The surface that this nanobody covered had two parts: one face of the helix near the target's C-terminus, and a neighboring stretch of mostly extended chain near its N-terminus. The target was a SpoVG family protein, or possibly one domain of it, from an unclassified member of Candidatus Peregrinibacteria. Every structure and binding outcome described here came from computation, and nothing was measured.

Target sequence: MTDFQISDVRIIPVHPNGGLVAFASCIINRKLYLSSIAIHKKLDGSGLRLTYPTKKGSGKDFTIFHPLEPSLSKTMEEAVFAEYQRLYD

Starting nanobody sequence: QVQLQESGGGLVQAGGSLRVSCAASGRTLSDYNVAWFRQAPGKEREFLAAMLASNAELYGDSVRGRFTISRDYAKNSVDLQLDGLRPEDTAVYYCAAIDPRNYNLREEFFDYWGQGTQVTVSS

Predicted complex (target, then binder):
Amino acid sequence: MTDFQISDVRIIPVHPNGGLVAFASCIINRKLYLSSIAIHKKLDGSGLRLTYPTKKGSGKDFTIFHPLEPSLSKTMEEAVFAEYQRLYD
Amino acid sequence: QVQLQESGGGLVQAGGSLRVSCAASGRTLSDYNVAWFRQAPGKEREFLAAMLASNAELYGDSVRGRFTISRDYAKNSVDLQLDGLRPEDTAVYYCAAIDPRNYNLREEFFDYWGQGTQVTVSS
């Protein structure tokens, strides 16, 4: 395995709110389940973006998880956007 | 340009299994987004599964848990294992490929198509 493998992508659409259109879950390397990944339509209409779940701390929001490597971020986006667009765009 | 050829179809009893294969010539198939579709007579073509160039695996809801997509690098192929087959799975199974810079996996966006392989499931 040369990089990260994404599987079991699932999309849960929501009533649109300020660009938020859905949540996603997936499995990384068949071993790590991630959920609550938010899918947003960009305000300028140029496409989709992901945000990762956060919790509030003193004065700041902190991610519960997020990809550290650009290649993982890109691979997750590609898989999630492909599934969202296949189902709902 | 890439040329796709499906194989592995045939007649099988309900509950049985088949493996269909999408082999490519001209180009390395792992450089494309590859999807399997099927079409039964009088019905619209249905998305089954995709193997993205990034190795991400996607499945349509009707086949999730029964069908498994995989890659065979030595054969330059993307295969679909069909388990738990039912008479309603009877269809022509098609392989298609698209440049991975396009994330749209709807059938109208695929540039390259195989000729299809018939799968028939008897009761």

Residues are numbered sequentially along each chain, without an antibody numbering scheme. In the starting model, the binder's CDR2 ran along target Gln5, Ile6 and Val9 and reached Ala79 on the helix. CDR3 lay over the helix at target Ala82 and Arg86 and extended to the terminal Asp89. From the binder's framework, Phe47 rested on target Arg86, while Arg64 formed a salt bridge with target Asp8 and lay against the like-charged Arg10.

The first variant carried Tyr103→Leu in CDR3, where the tyrosine had packed against target Ala82. The change was computed to be favorable and was carried forward. Leu103 kept the Ala82 contact and also packed against target Glu78, one helical turn away. A compact aliphatic side chain probably fitted this part of the helix more closely than a broad aromatic ring.

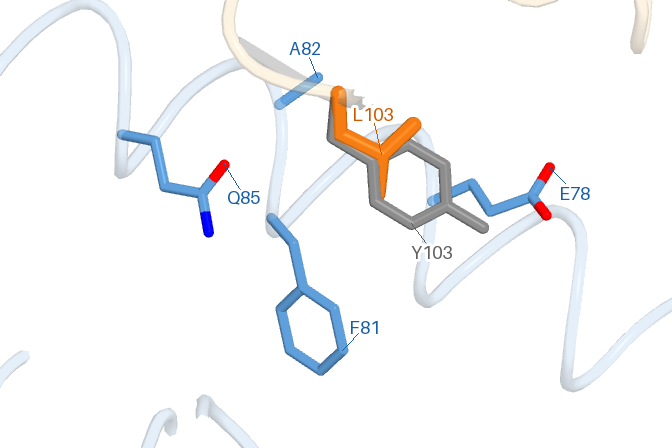
Binder Tyr103→Leu beside target Glu78, Phe81, Ala82 and Gln85, with the old side chain in gray, the new one in orange and target residues in blue. Only one of the repeated predictions is pictured each time, with dashes for its possible hydrogen bonds; only those that persist from model to model count as bonds in the text.

Leu58→Asp, Tyr59→Lys and Leu105→Asp came next. Binder Leu58 had packed on target Val9, Tyr59 had grazed Glu83 and Arg86, and Leu105 had covered Ala82 and Arg86. This variant was predicted to bind far worse than the best design so far, and it could not be placed reliably on the target. Putting carboxylates against the nonpolar Val9 and Ala82 would be costly, though no single change could be blamed.

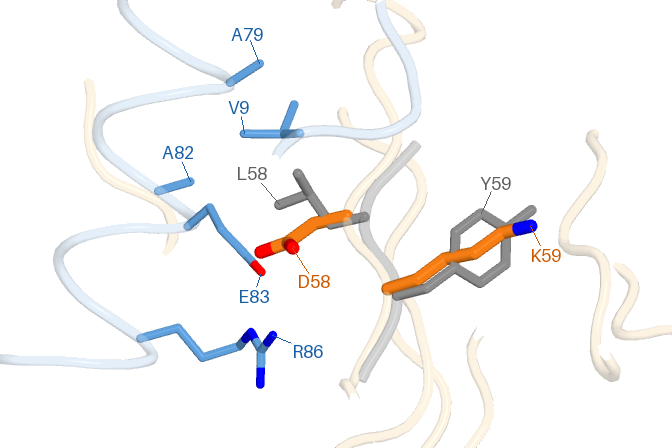
Leu58→Asp and Tyr59→Lys, laid onto the earlier design's pose, with target Val9, Ala79, Ala82, Glu83 and Arg86.

Another variant combined Glu57→Asp, Tyr59→Ile and Leu103→Phe. Binder Glu57 had made a hydrogen bond to target Gln5, a backbone-to-backbone hydrogen bond with Ile6 and a salt bridge with Arg30. Tyr59 had brushed Glu83 and Arg86, and Leu103 had sat on Glu78 and Ala82. Computed binding went down sharply, leaving no dependable pose. Aspartate keeps the charge but is one methylene shorter, so it may have fallen short of Gln5 and Arg30. The other two changes could also have contributed.

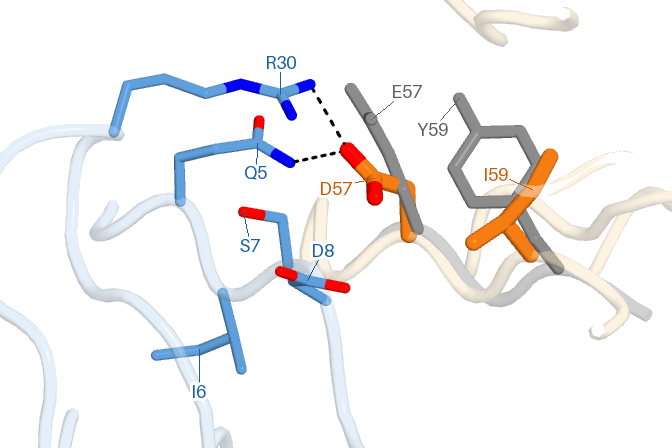
Glu57→Asp and Tyr59→Ile near target Gln5, Ile6, Ser7, Asp8 and Arg30.

Asn104→Ser altered a CDR3 residue that had only skimmed target Gln85. It underperformed in silico. Ser104 had no stable contact with the target, and the neighboring binder Leu103 lost its packing on Ala82. A side chain this short may have left that part of the loop less well supported against the helix.

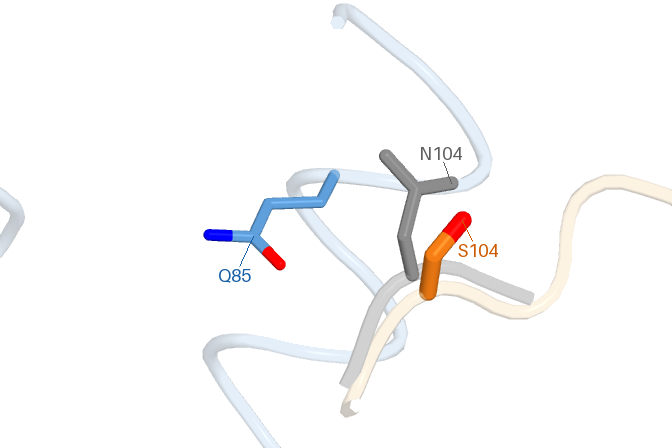
Asn104→Ser beside target Gln85.

Leu52→Val, Ser54→Phe and Arg106→Tyr were tried together. In the best design so far, binder Leu52 had lightly touched target Glu78, Ala79 and Ala82, and Ser54 had grazed Phe4, Thr75 and Glu78. Arg106 had donated a hydrogen bond to the backbone of Asp89. The variant was expected to be a much weaker binder, and its position on the target was uncertain. Tyrosine lacks the positive charge that suits the target's acidic C-terminus, and phenylalanine may have crowded the helix.

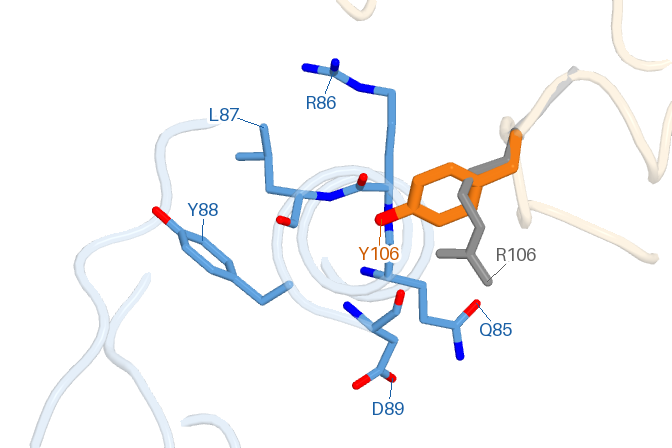
Arg106→Tyr, superimposed on the earlier design's pose, with target Gln85, Arg86, Leu87, Tyr88 and Asp89.

The next changes, Pro100→Ser, Leu103→Ile and Asn104→Met, all lay in CDR3. Pro100 had made no steady target contact, Leu103 had packed on target Glu78 and Ala82, and Asn104 had just reached Gln85. This variant outperformed the best design so far in silico, and all three changes were kept. Ile103 now packed on Phe81 and Ala82, Met104 lay against Gln85, and Ser100 remained off the target. An aromatic partner for the isoleucine and the longer reach of methionine plausibly improved the fit, but their shares could not be separated from any effect of losing the proline.

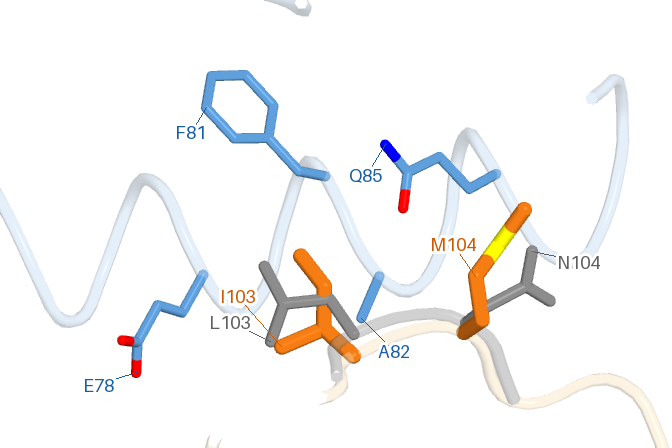
Leu103→Ile and Asn104→Met with target Glu78, Phe81, Ala82 and Gln85.

Ile98→Thr replaced a residue near the base of CDR3 that had no lasting contact with the target. The change was computed to be unfavorable. Thr98 made no steady contact either, so the interface did not explain the result.

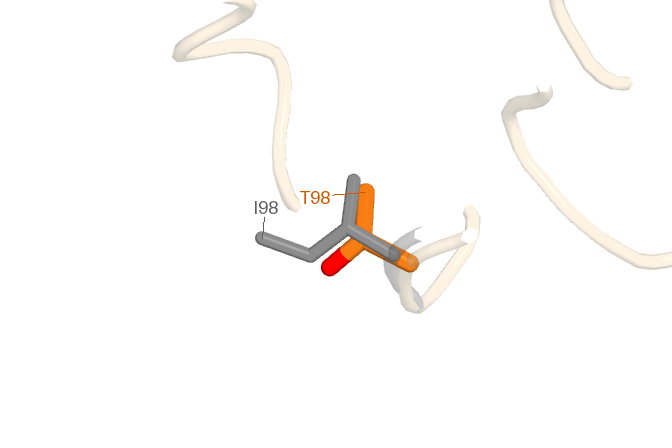
Ile98→Thr, with no target residue close enough to be drawn.

A further variant brought together Ser54→Tyr, Met104→Leu and Leu105→Gln. Binder Ser54 had brushed target Phe4 and Thr75, Met104 had packed on Gln85, and Leu105 had rested on Ala82. Computed binding went down steeply, and no trustworthy pose emerged. The aromatic ring at 54 may have lacked room, or the two CDR3 changes may have loosened the packing along the helix.

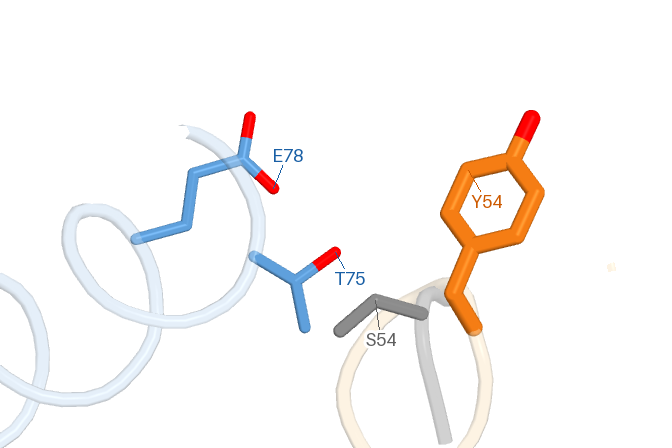
Ser54→Tyr, laid onto the earlier design's pose, near target Thr75 and Glu78.

Ile103→Val, Leu105→Val and Arg106→His then altered the side of CDR3 facing the helix. Ile103 had packed on target Phe81 and Ala82, Leu105 had also touched Ala82, and Arg106 had hydrogen-bonded to the Asp89 backbone. The combination underperformed badly in silico, with no well-defined binding mode. Every replacement was shorter than its predecessor, so the loop may have lost its reach to the target.

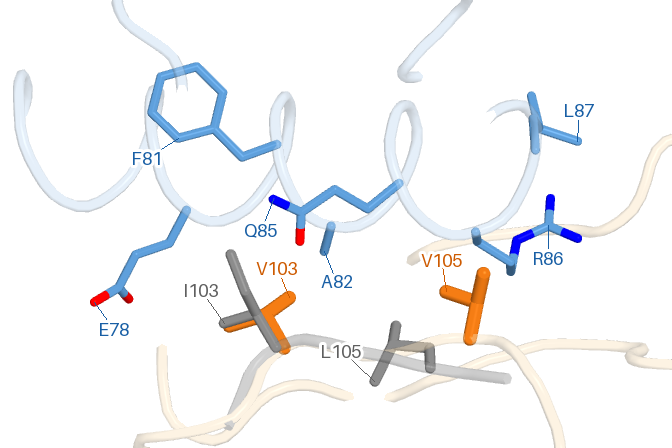
Ile103→Val and Leu105→Val, overlaid on the earlier design's pose, with target Glu78, Phe81, Ala82, Gln85, Arg86 and Leu87.

In CDR1, Thr28→Ala changed a residue that had no regular contact with the target. Computed binding stayed about the same, and the change was not kept. Ala28 also remained clear of the target. Binder Arg106 gained a hydrogen bond to the backbone of target Arg86, without evident benefit.

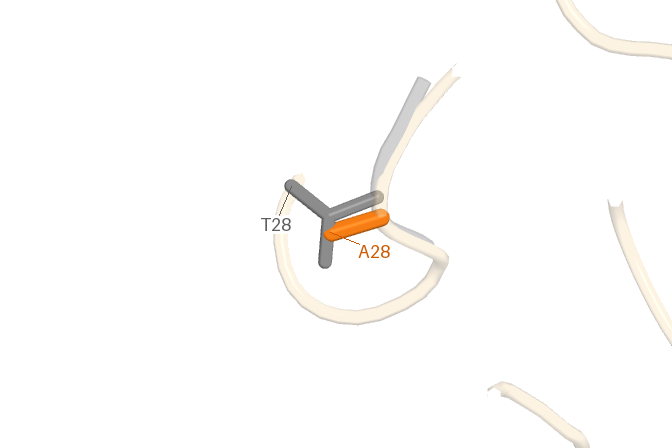
Thr28→Ala, with no target residue near enough to show.

Ala56→Ile, Leu58→His and Arg106→Asn touched both parts of the site. Binder Ala56 had packed on target Ile6, Leu58 had packed on Val9, and Arg106 had bonded to the Asp89 backbone. This variant was predicted to bind much worse and had no convincing placement. Possible causes included crowding at Ile6, a polar ring against Val9, and a side chain at 106 too short to reach Asp89.

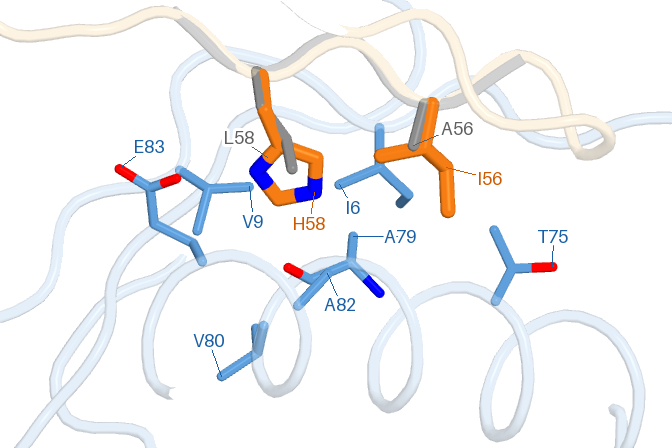
Ala56→Ile and Leu58→His, set on the earlier design's pose, with target Ile6, Val9, Thr75, Ala79, Val80, Ala82 and Glu83.

Leu52→Asn, Ser54→Gln and Glu57→Tyr were confined to CDR2. Leu52 had packed on target Ala79, Ser54 had grazed Phe4 and Thr75, and Glu57 had engaged Gln5, Ile6 and Arg30. The set was computed to be strongly unfavorable, and the complex could not be modelled with confidence. Tyrosine cannot form the salt bridge to Arg30, and asparagine is a poor partner for alanine's methyl group, so either might have contributed.

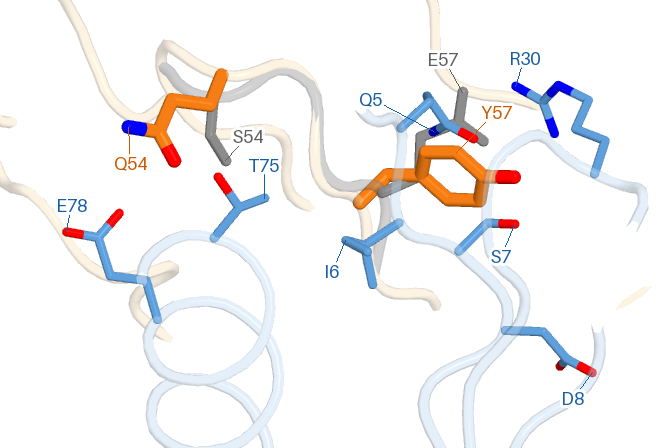
Glu57→Tyr and Ser54→Gln, laid onto the earlier design's pose, with target Gln5, Ile6, Ser7, Asp8, Arg30, Thr75 and Glu78.

The following variant carried Leu52→Gly, Ile103→Leu and Arg106→Gln. The outgoing residues had contacted, respectively, target Ala79, the Phe81 and Ala82 pair, and the Asp89 backbone. It was expected to be a far weaker binder and gave no reliable pose. Leucine had already been accommodated at 103 in an earlier design, which made the missing side chain at 52 and the lost charge at 106 the likelier causes.

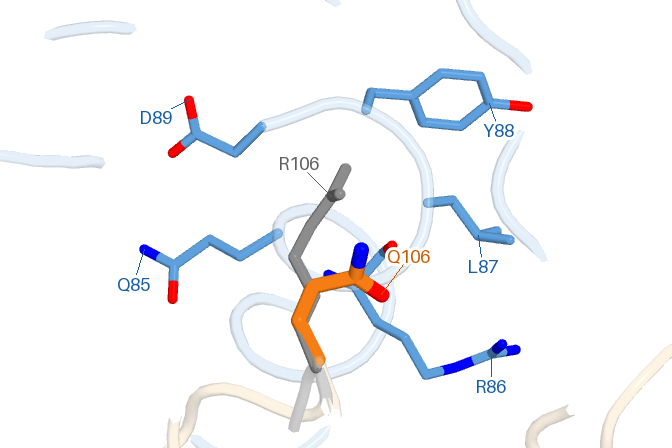
Arg106→Gln, overlaid on the earlier design's pose, with target Gln85, Arg86, Leu87, Tyr88 and Asp89.

Phe110→Leu altered a CDR3 residue with no persistent target contact. The variant was predicted to bind about as well as the best design so far and was set aside. Leu110 stayed off the target, while binder Arg106 gained the hydrogen bond to the target's Arg86 backbone and Leu105 lost its packing on Ala82.

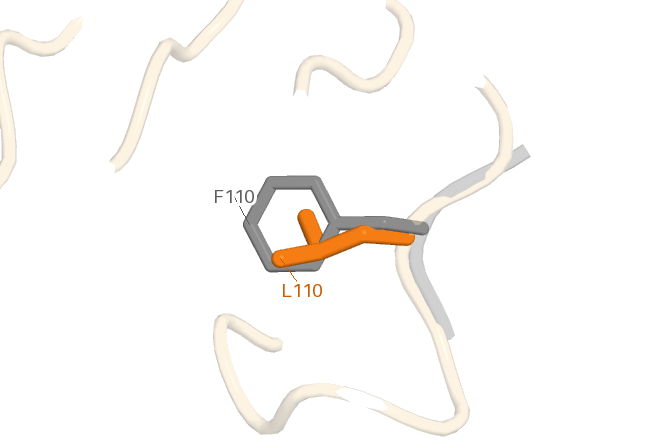
Phe110→Leu, with no target residue within drawing range.

Ile98→Thr and Phe110→Leu then returned alongside Glu108→Arg. None of the three original CDR3 residues had steadily touched the target. Computed binding went up, and the three changes were carried forward. The new residues also made no steady contact. Binder Arg106 again gained the bond to target Arg86 and Leu105 left Ala82, but the same shifts had brought no gain with Phe110→Leu alone. Since Ile98→Thr alone had been unfavorable, the benefit presumably came from Arg108 or from the combination. Reversing the charge might have suited the target's acidic groups or reshaped the loop, but the contacts did not show how.

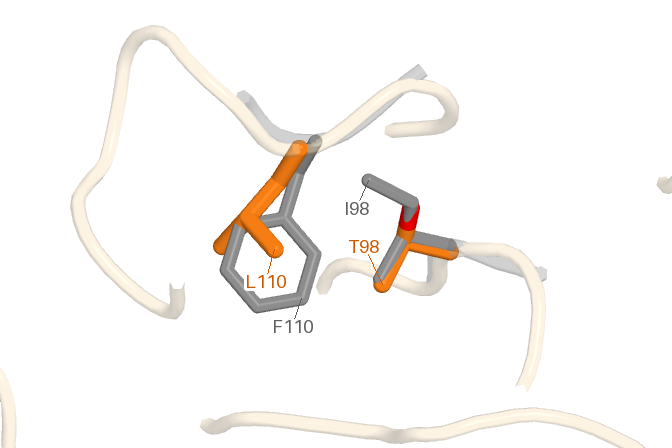
Ile98→Thr and Phe110→Leu, with no target residue close enough to appear.

Asn55→Arg changed a CDR2 residue whose backbone had hydrogen-bonded to target Gln5. In silico, it performed about level with the best design so far, so asparagine stayed. Arg55 retained the same bond, probably because a main-chain interaction depends little on the side chain.

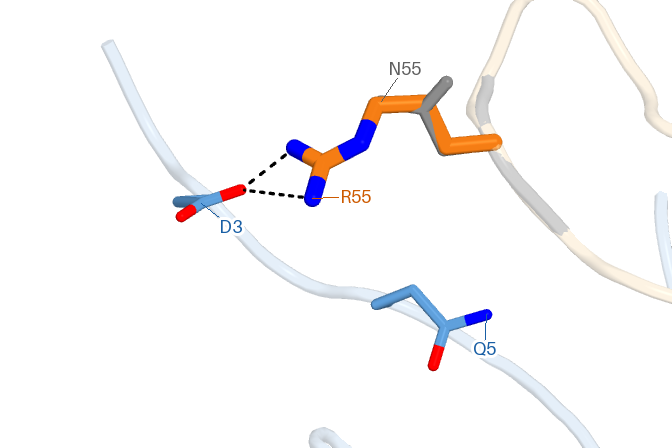
Asn55→Arg beside target Asp3 and Gln5.

The best design overall was therefore the one that added Ile98→Thr, Glu108→Arg and Phe110→Leu to the earlier Pro100→Ser, Tyr103→Ile (by way of leucine) and Asn104→Met. It was predicted to bind far better than the starting nanobody, with a confidently modelled interface. All of its changes lay in CDR3.

Final nanobody sequence: QVQLQESGGGLVQAGGSLRVSCAASGRTLSDYNVAWFRQAPGKEREFLAAMLASNAELYGDSVRGRFTISRDYAKNSVDLQLDGLRPEDTAVYYCAATDSRNIMLRERFLDYWGQGTQVTVSS

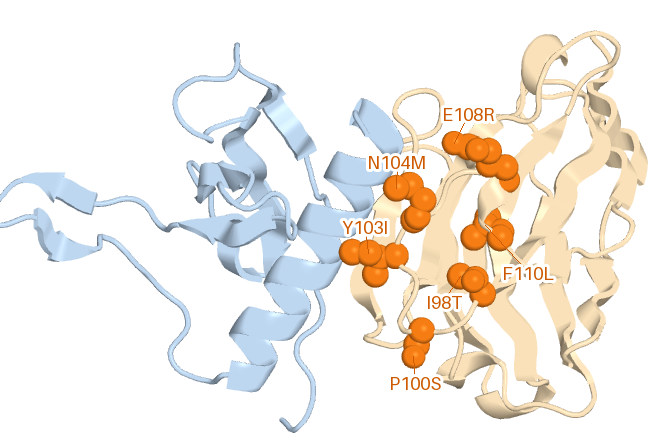
The whole final complex, with the target in pale blue, the binder in pale orange and the side chains that differ from the start as orange spheres.

Against this target, the predictions favored a binder that held both the N-terminal stretch and the helix. On the N-terminal side, the best design used a glutamate at 57 for target Gln5, Ile6 and Arg30, a leucine at 58 for Val9, and a backbone bond from 55 to Gln5. On the helix, the predictions favored a branched aliphatic side chain at 103 over Phe81 and Ala82, a long one such as methionine at 104 against Gln85, and arginine at 106 for the backbones of Arg86 and Asp89. Framework Phe47 on target Arg86 and Arg64 on Asp8 and Arg10 completed the interface but were never varied. Arg108 was favored only in company with Thr98 and Leu110.

The predictions argued against serine at 104 and against threonine at 98 on its own. They also disfavored every variant that replaced Leu52, Glu57, Leu58, Leu105 or Arg106, or enlarged Ser54. Those variants all carried several changes, so the warning was firmer for the combinations than for any one position.